# A nanobody against a bacterial helix-turn-helix domain protein

The site on this bacterial helix-turn-helix domain protein posed a problem of mixed charge. Lysines and acidic residues lay side by side among a few nonpolar groups, so a side chain that attracted one neighbor could repel the next. All structures and outcomes here were computed, and none was tested experimentally.

Target sequence: MIKCHFSRILGEKKLKVAEVARETGINKNTLHRLYNETATRVELDVIEKLCKYLDVEIGELLEIQGTD

Starting nanobody: QVQLVESGGGLVQAGGSLRLSCAASGRTSSIKAVGWFRQAPGKEREFVAAINIRYGDTYYADSVKGRFTISRDNAKNTVYLQMNSLKPEDTAVYYCAALLEILGPISRPEVYNYWGQGTQVTVSS

Structure prediction before any mutation:
């Protein structure tokens, strides 16, 4: 399973989805789906923009989780 | 810890250009982003532009998009603001600022840890 850490990272960085959308130009609904972990697809350019804006590596944003 | 020095301000006629520099010294490896803000008399400080140091991605206030370009020279620890097509409303003291951690929007002055002393830009009509 791929865990998306977008909501946690935004909380740690004191950012709201609307602020990220405004500053990155990414569609707000796309960001809400990542935030709420309901996304099943994501464009590679969205991942690039988010990682650059948040100053994180891709592996910090998206993690392959093992079974526990 | 981090010191910032702005230069390149001055008097210029409307339609002209200026290039501001922000030289960083001290623990410059800790800087994640550099921003430019400006403050006109009687007004609050206003976001102008910012650049992510690692990735080079740039962010601009709507009022300067297409006219101003922020850039960096990491070897010189210097960030530049190229200001073209200057207007009288661009008249302000320009400040550079360094951000060590992303803790809020990059356009918010309160997230920046270190500030320069400012350089005056005056655009005559």
């Amino acid at each position: 399973m791929i865990k998306c850490h977008f909501s946690r990272i935004l909380g740690e960085k004191k950012l709201k989805v609307a602020e990220v959308a405004r500053e990155t130009g990414i569609n707000k609904n796309t960001l809400h789906r990542l935030y709420n972990e309901t996304a099943t697809r994501v464009e590679l350019d969205v991942i690039e923009k988010l990682c650059k804006y948040l100053d994180v590596e891709i592996g910090e944003l998206l993690e392959i989780q093992g079974t526990d | 810890q981090v010191q910032l020095v702005e230069s390149g301000g001055g008097l210029v006629q409307a339609g002209g250009s200026l290039r501001l520099s922000c030289a960083a010294s001290g623990r410059t490896s800790s800087i994640k982003a550099v921003g430019w803000f400006r403050q006109a008399p009687g007004k609050e400080r206003e976001f102008v532009a910012a650049i992510n140091i690692r990735y080079g991605d740039t962010y601009y206030a709507d009022s300067v998009k297409g006219r101003f370009t922020i850039s960096r020279d990491n070897a010189k620890n210097t960030v530049y603001l190229q200001m073209n097509s200057l207007k009288p409303e661009d008249t302000a003291v320009y400040y550079c600022a360094a951000l060590l951690e992303i803790l809020g929007p990059i356009s918010r002055p309160e997230v920046y840890n270190y500030w320069g002393q400012g350089t005056q830009v005056t655009v005559s009509s």

Numbering runs sequentially along each chain and follows no antibody scheme. The binder's CDR2 loop met the target around K52 to E57, while CDR3 lay along the target's K13 to E23. Each step substituted binder residues in the template, the best design so far.

## Step 1: A33R and I106L

A33 in CDR1 had no steady contact, and I106 in CDR3 hydrogen-bonded through its backbone to target E23. When both substitutions were introduced, the predicted complex was much tighter, and it became the template.

R33 hydrogen-bonded to the backbone of target Y53, while L106 kept the backbone bond and packed against target E23 and Y53. Binder I102 also settled against target D55, though binder D57 lost its salt bridge to target K52. Arginine's reach and leucine's different branching could both have helped.

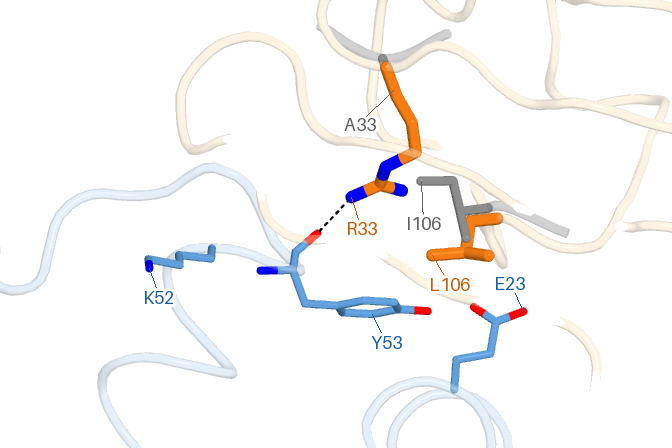
I106L and A33R near target E23, K52 and Y53, with old side chains gray, new ones orange and target residues blue. In every panel, a dashed line is a polar contact in that particular model; the text counts only contacts that most of the models share.

## Step 2: D57H and G104D

D57 in CDR2 rested against target K52, and G104 in CDR3 made a backbone-to-backbone hydrogen bond with target K13. According to the model, the pair greatly decreased binding.

No reliable pose emerged. Histidine removed a negative charge beside a lysine, and aspartate may have crowded the close approach that glycine allowed.

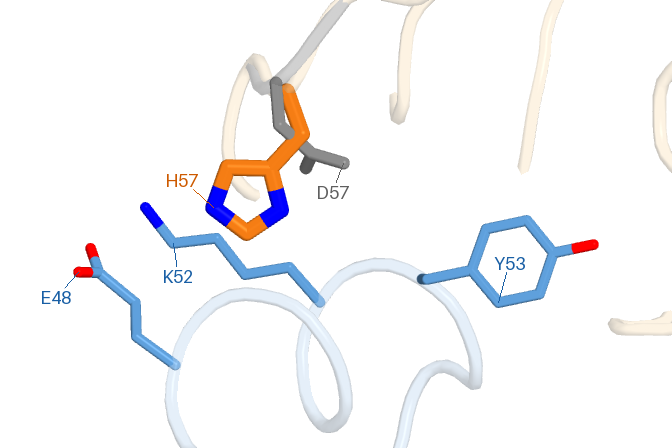
D57H, overlaid on the template's pose, near target E48, K52 and Y53.

## Step 3: Y55K and P105R

Y55 in CDR2 lay against target K52, and P105 in CDR3 against target L15 and E19. Predicted engagement by this variant waned sharply.

The model could not place it with confidence. Lysine may have been repelled by target K52, while arginine gave up proline's compact, rigid ring.

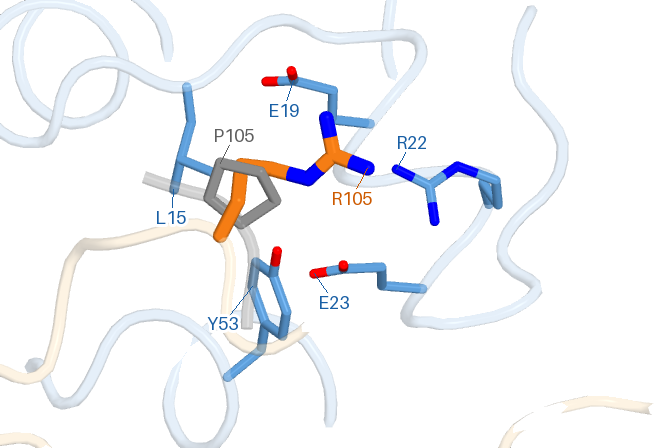
P105R, overlaid on the template's pose, near target L15, E19 and E23.

## Step 4: K32L and L106Q

K32 in CDR1 formed a salt bridge with target D55, and binder L106 packed on target E23 and Y53. With these substitutions in the binder, predicted affinity fell steeply.

L32 only grazed target D55, and Q106 kept just the backbone bond. Binder I102 and L103 also lost packing. Binder R33 packed on target Y53 and binder D57 regained its salt bridge, but these apparently could not offset the lost charge and nonpolar contact.

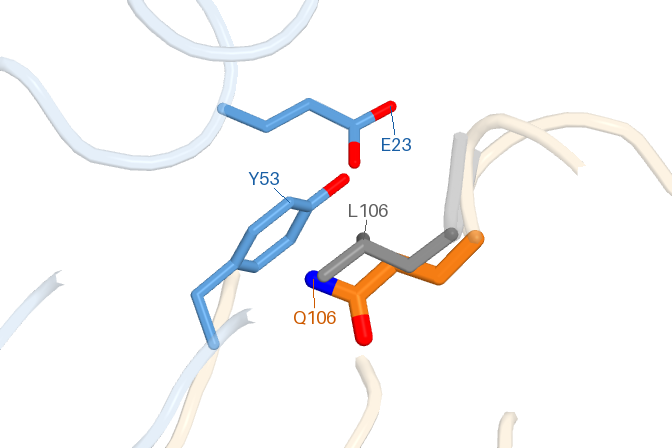
L106Q beside target E23 and Y53.

## Step 5: L103A and G104A

In CDR3, L103 packed on target K13, and G104 bonded to that lysine's backbone. The predicted effect on binding, judged against the template, was a large reduction.

No dependable pose was found. Alanine was probably too short to cover the lysine's hydrocarbon stem from 103, or too bulky for the backbone approach at 104.

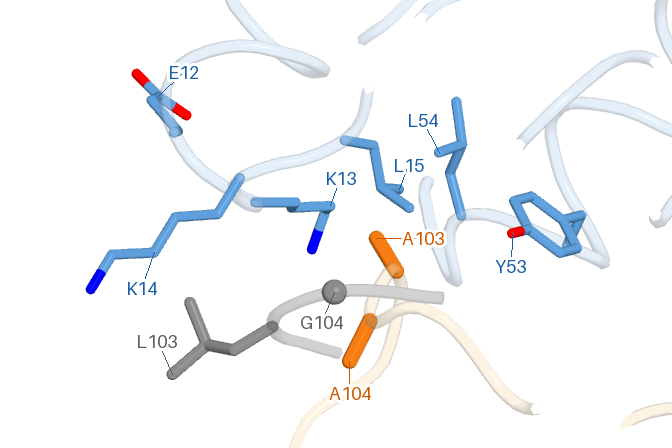
L103A and G104A, overlaid on the template's pose, near target K13, K14 and L15.

## Step 6: R54Y and L103K

R54 in CDR2 formed a salt bridge with target E57, and binder L103 lay on target K13. Once both were replaced, the modelled complex was far weaker.

Its geometry was uncertain. Tyrosine could not supply the salt bridge, and the new lysine may have brought like charges together.

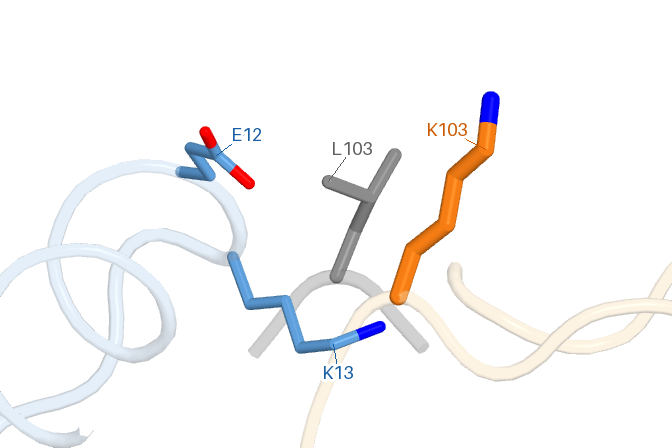
L103K beside target E12 and K13.

## Step 7: Y59S and P105K

Y59 in CDR2 packed against target Y53, and binder P105 against target L15 and E19. The model indicated that these substitutions strongly decreased binding.

It offered no trustworthy pose. Serine removed an aromatic surface, and lysine may have left the CDR3 backbone too flexible.

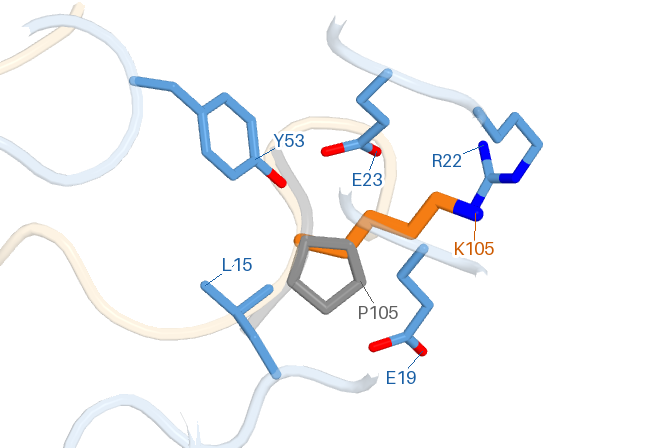
P105K, overlaid on the template's pose, near target L15, E19 and E23.

## Step 8: V34M and P109E

Neither V34 in CDR1 nor P109 in CDR3 touched the target steadily. Predicted engagement by this variant intensified, and it became the template.

The new residues made no steady contact either, but binder R54 and Y55 gained hydrogen bonds to the backbone of target D55 and V56, respectively. An indirect adjustment of the loops is plausible, though the contacts did not reveal how.

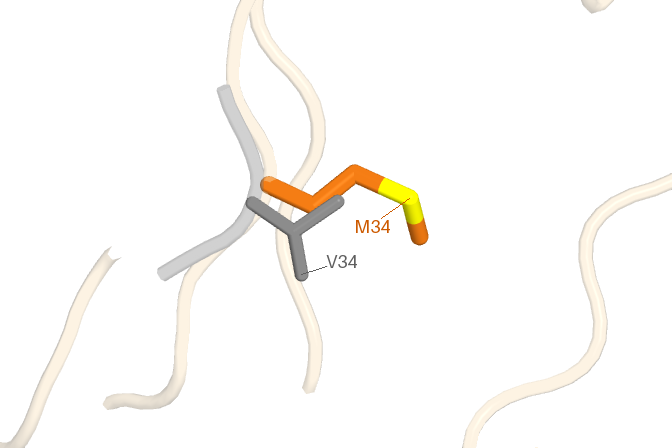
V34M, with no target residue close enough to draw.

## Step 9: D57R and L103N

Binder D57 and L103 rested against target K52 and K13, respectively. With both substitutions in place, expected affinity dropped sharply.

No convincing pose remained. Arginine reversed the charge beside one lysine, and asparagine offered less nonpolar surface to the other; either could have been costly.

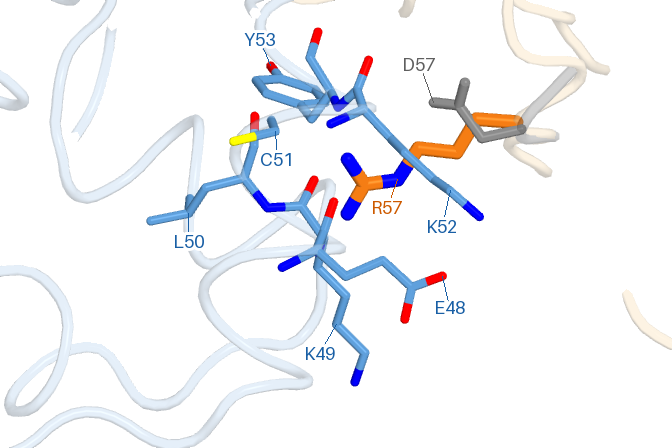
D57R, overlaid on the template's pose, near target K49, K52 and Y53.

## Step 10: D57M and P105Y

Binder D57 contacted target K52, while binder P105 sat against target L15 and E19. Relative to the template, the computed effect was a large loss of binding.

The binder's placement was unreliable. Methionine lacked the acidic group, and tyrosine may have been too large for proline's space.

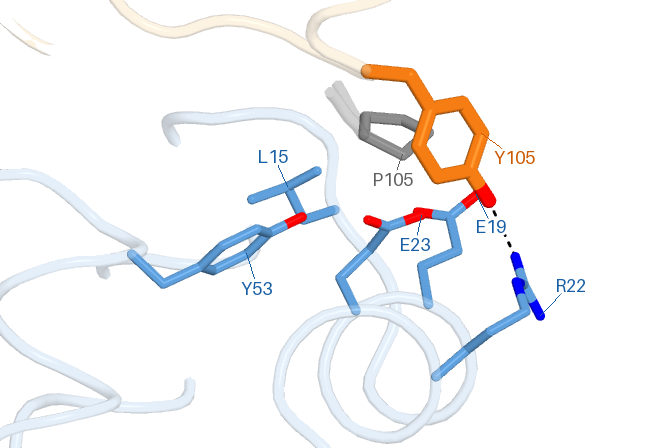
P105Y near target L15, E19, R22 and E23.

## Step 11: D57Q and L106R

Binder D57 lay on target K52, and binder L106 on target E23 and Y53. When these substitutions were introduced, the predicted complex was much weaker.

The model settled on no clear pose. Glutamine removed the negative charge, and arginine, despite the nearby glutamate, probably could not reproduce leucine's packing.

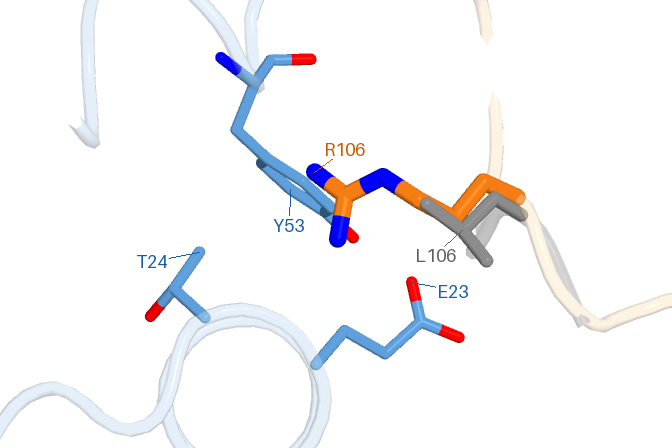
L106R, overlaid on the template's pose, near target E23, T24 and Y53.

## Step 12: K32R and L99A

In this template, binder K32 only brushed target D55, and L99 in CDR3 had no steady contact. According to the model, the pair increased binding, and both were carried forward.

R32 also just skimmed target D55, and A99 made no steady contact. The contacts did not explain the gain.

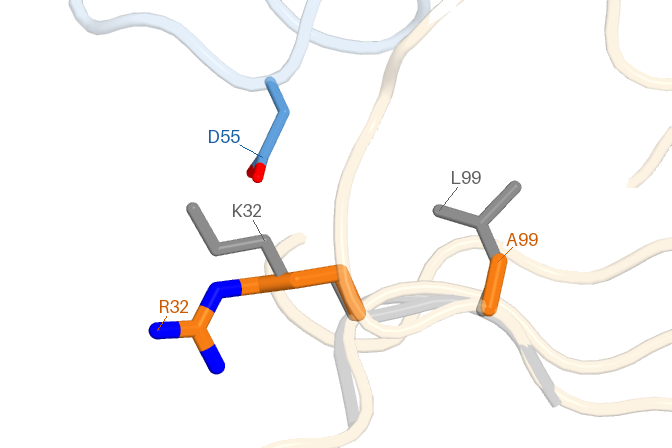
K32R and L99A, shown with target D55.

## Step 13: D57E and L106V

Binder D57 packed on target K52, and binder L106 on target E23 and Y53. Modelled engagement by this variant waned.

Binder E57 added a salt bridge to target K52, but V106 retained only its contacts with target E23. Binder R54 lost its packing and backbone bond with target D55, while binder N52 gained a hydrogen bond there and binder I102 touched target K13. Valine's failure to reach the target's tyrosine may have contributed.

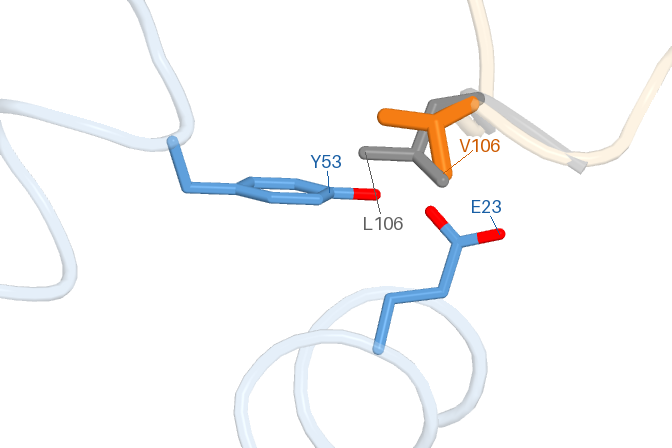
L106V beside target E23 and Y53.

## Step 14: G104S and L106P

The backbones of binder G104 and L106 bonded to target K13 and E23, respectively, and the leucine also packed on target E23 and Y53. With both replaced, predicted affinity fell a long way.

Neither new residue held a steady contact, and the pose shifted. Binder R54 and Y55 found new packing, but binder N52 and Y59 lost their holds on target K52 and Y53. Proline has no backbone NH to donate, and serine may have disturbed the shape glycine permitted.

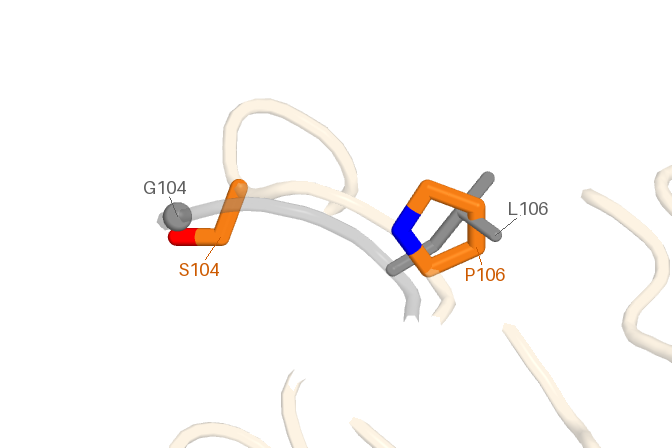
L106P and G104S, with the old binder overlaid on the new pose and no target residue close enough to draw.

## Step 15: R32T and S107I

Binder R32 made only glancing contact with target D55, while S107 in CDR3 hydrogen-bonded to target E23 through backbone and side chain. Judged against the template, predicted binding was greatly reduced.

No credible pose was obtained. Isoleucine lacked the hydroxyl that suited a carboxylate, and threonine removed a possibly useful positive charge.

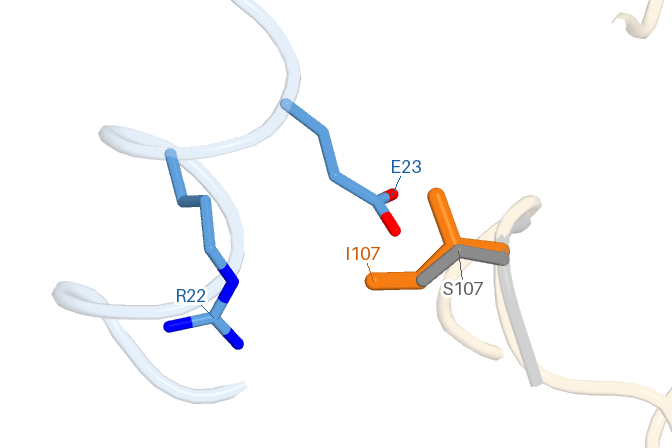
S107I, overlaid on the template's pose, near target R22 and E23.

## Step 16: R54M and I102Y

Binder R54 formed salt bridges with target D55 and E57, also packing on that aspartate and bonding to its backbone. I102 in CDR3 leaned on the same aspartate. After both substitutions, the computed complex was far weaker.

The pose could not be resolved. Methionine could form neither salt bridge, and tyrosine may have crowded the site.

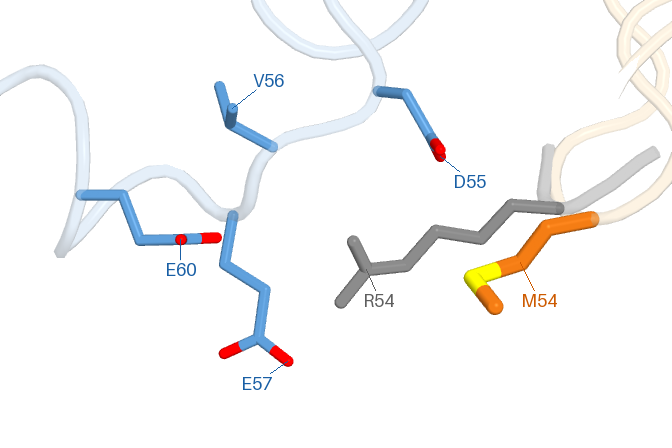
R54M, overlaid on the template's pose, near target D55, V56 and E57.

## Step 17: N52G and D57E

N52 in CDR2 hydrogen-bonded to the backbone of target K52, and binder D57 packed on that lysine. According to the model, the pair left binding about the same, so the template stayed.

G52 lost the contact, while binder E57 kept the packing without a salt bridge. Binder Y55 left target D55, but binder R33 bonded to target Y53's backbone and binder I102 touched target K13, perhaps compensating. This tolerance of glutamate pointed, tentatively, to L106V as the liability in step 13.

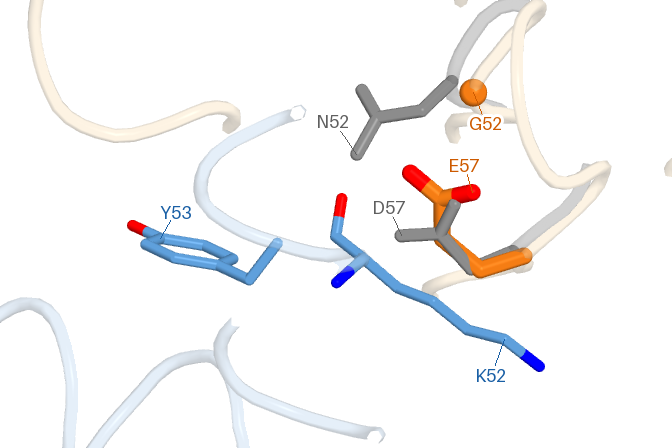
D57E and N52G near target K52 and Y53.

## The final design

The best design came from step 12 and carried K32R, A33R, V34M, L99A, I106L and P109E. Its predicted binding was far better than the starting design's, with a confidently modelled interface.

Final sequence: QVQLVESGGGLVQAGGSLRLSCAASGRTSSIRRMGWFRQAPGKEREFVAAINIRYGDTYYADSVKGRFTISRDNAKNTVYLQMNSLKPEDTAVYYCAAALEILGPLSREEVYNYWGQGTQVTVSS

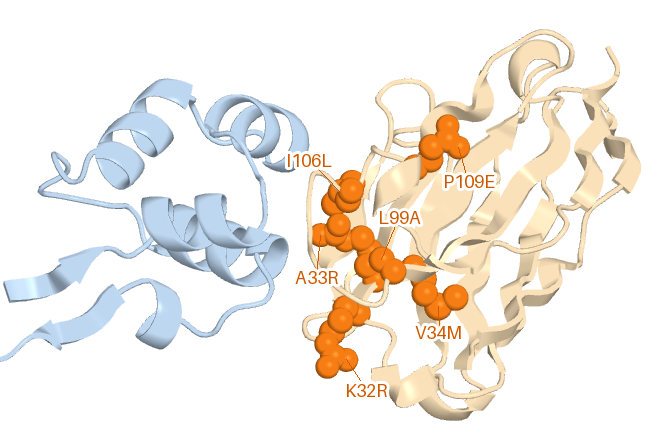
The final complex, with the target pale blue, the binder pale orange and the substituted side chains as orange spheres.

## What this target wants from a binder

Substitutions always came in pairs, so preferences at single positions remain inferences. In CDR2, the predictions favored arginine at 54 for the target's acidic D55 and E57, tyrosines at 55 and 59 against target K52 and Y53, and an acidic residue at 57. The hydrogen bond from binder N52 appeared dispensable.

In CDR3, they favored aliphatic side chains at 102 and 103, glycine at 104 for the backbone bond to target K13, and proline at 105 against target L15. Leucine at 106 spanned target E23 and Y53, and serine at 107 bonded to that glutamate. Binder R108 paired with target E19 but was never varied. Gains also accompanied substitutions with little or no direct contact.

The predictions argued against positive charges facing the target's lysines, any side chain at 104, long or bulky replacements at 105, and polar, shorter or proline residues at 106.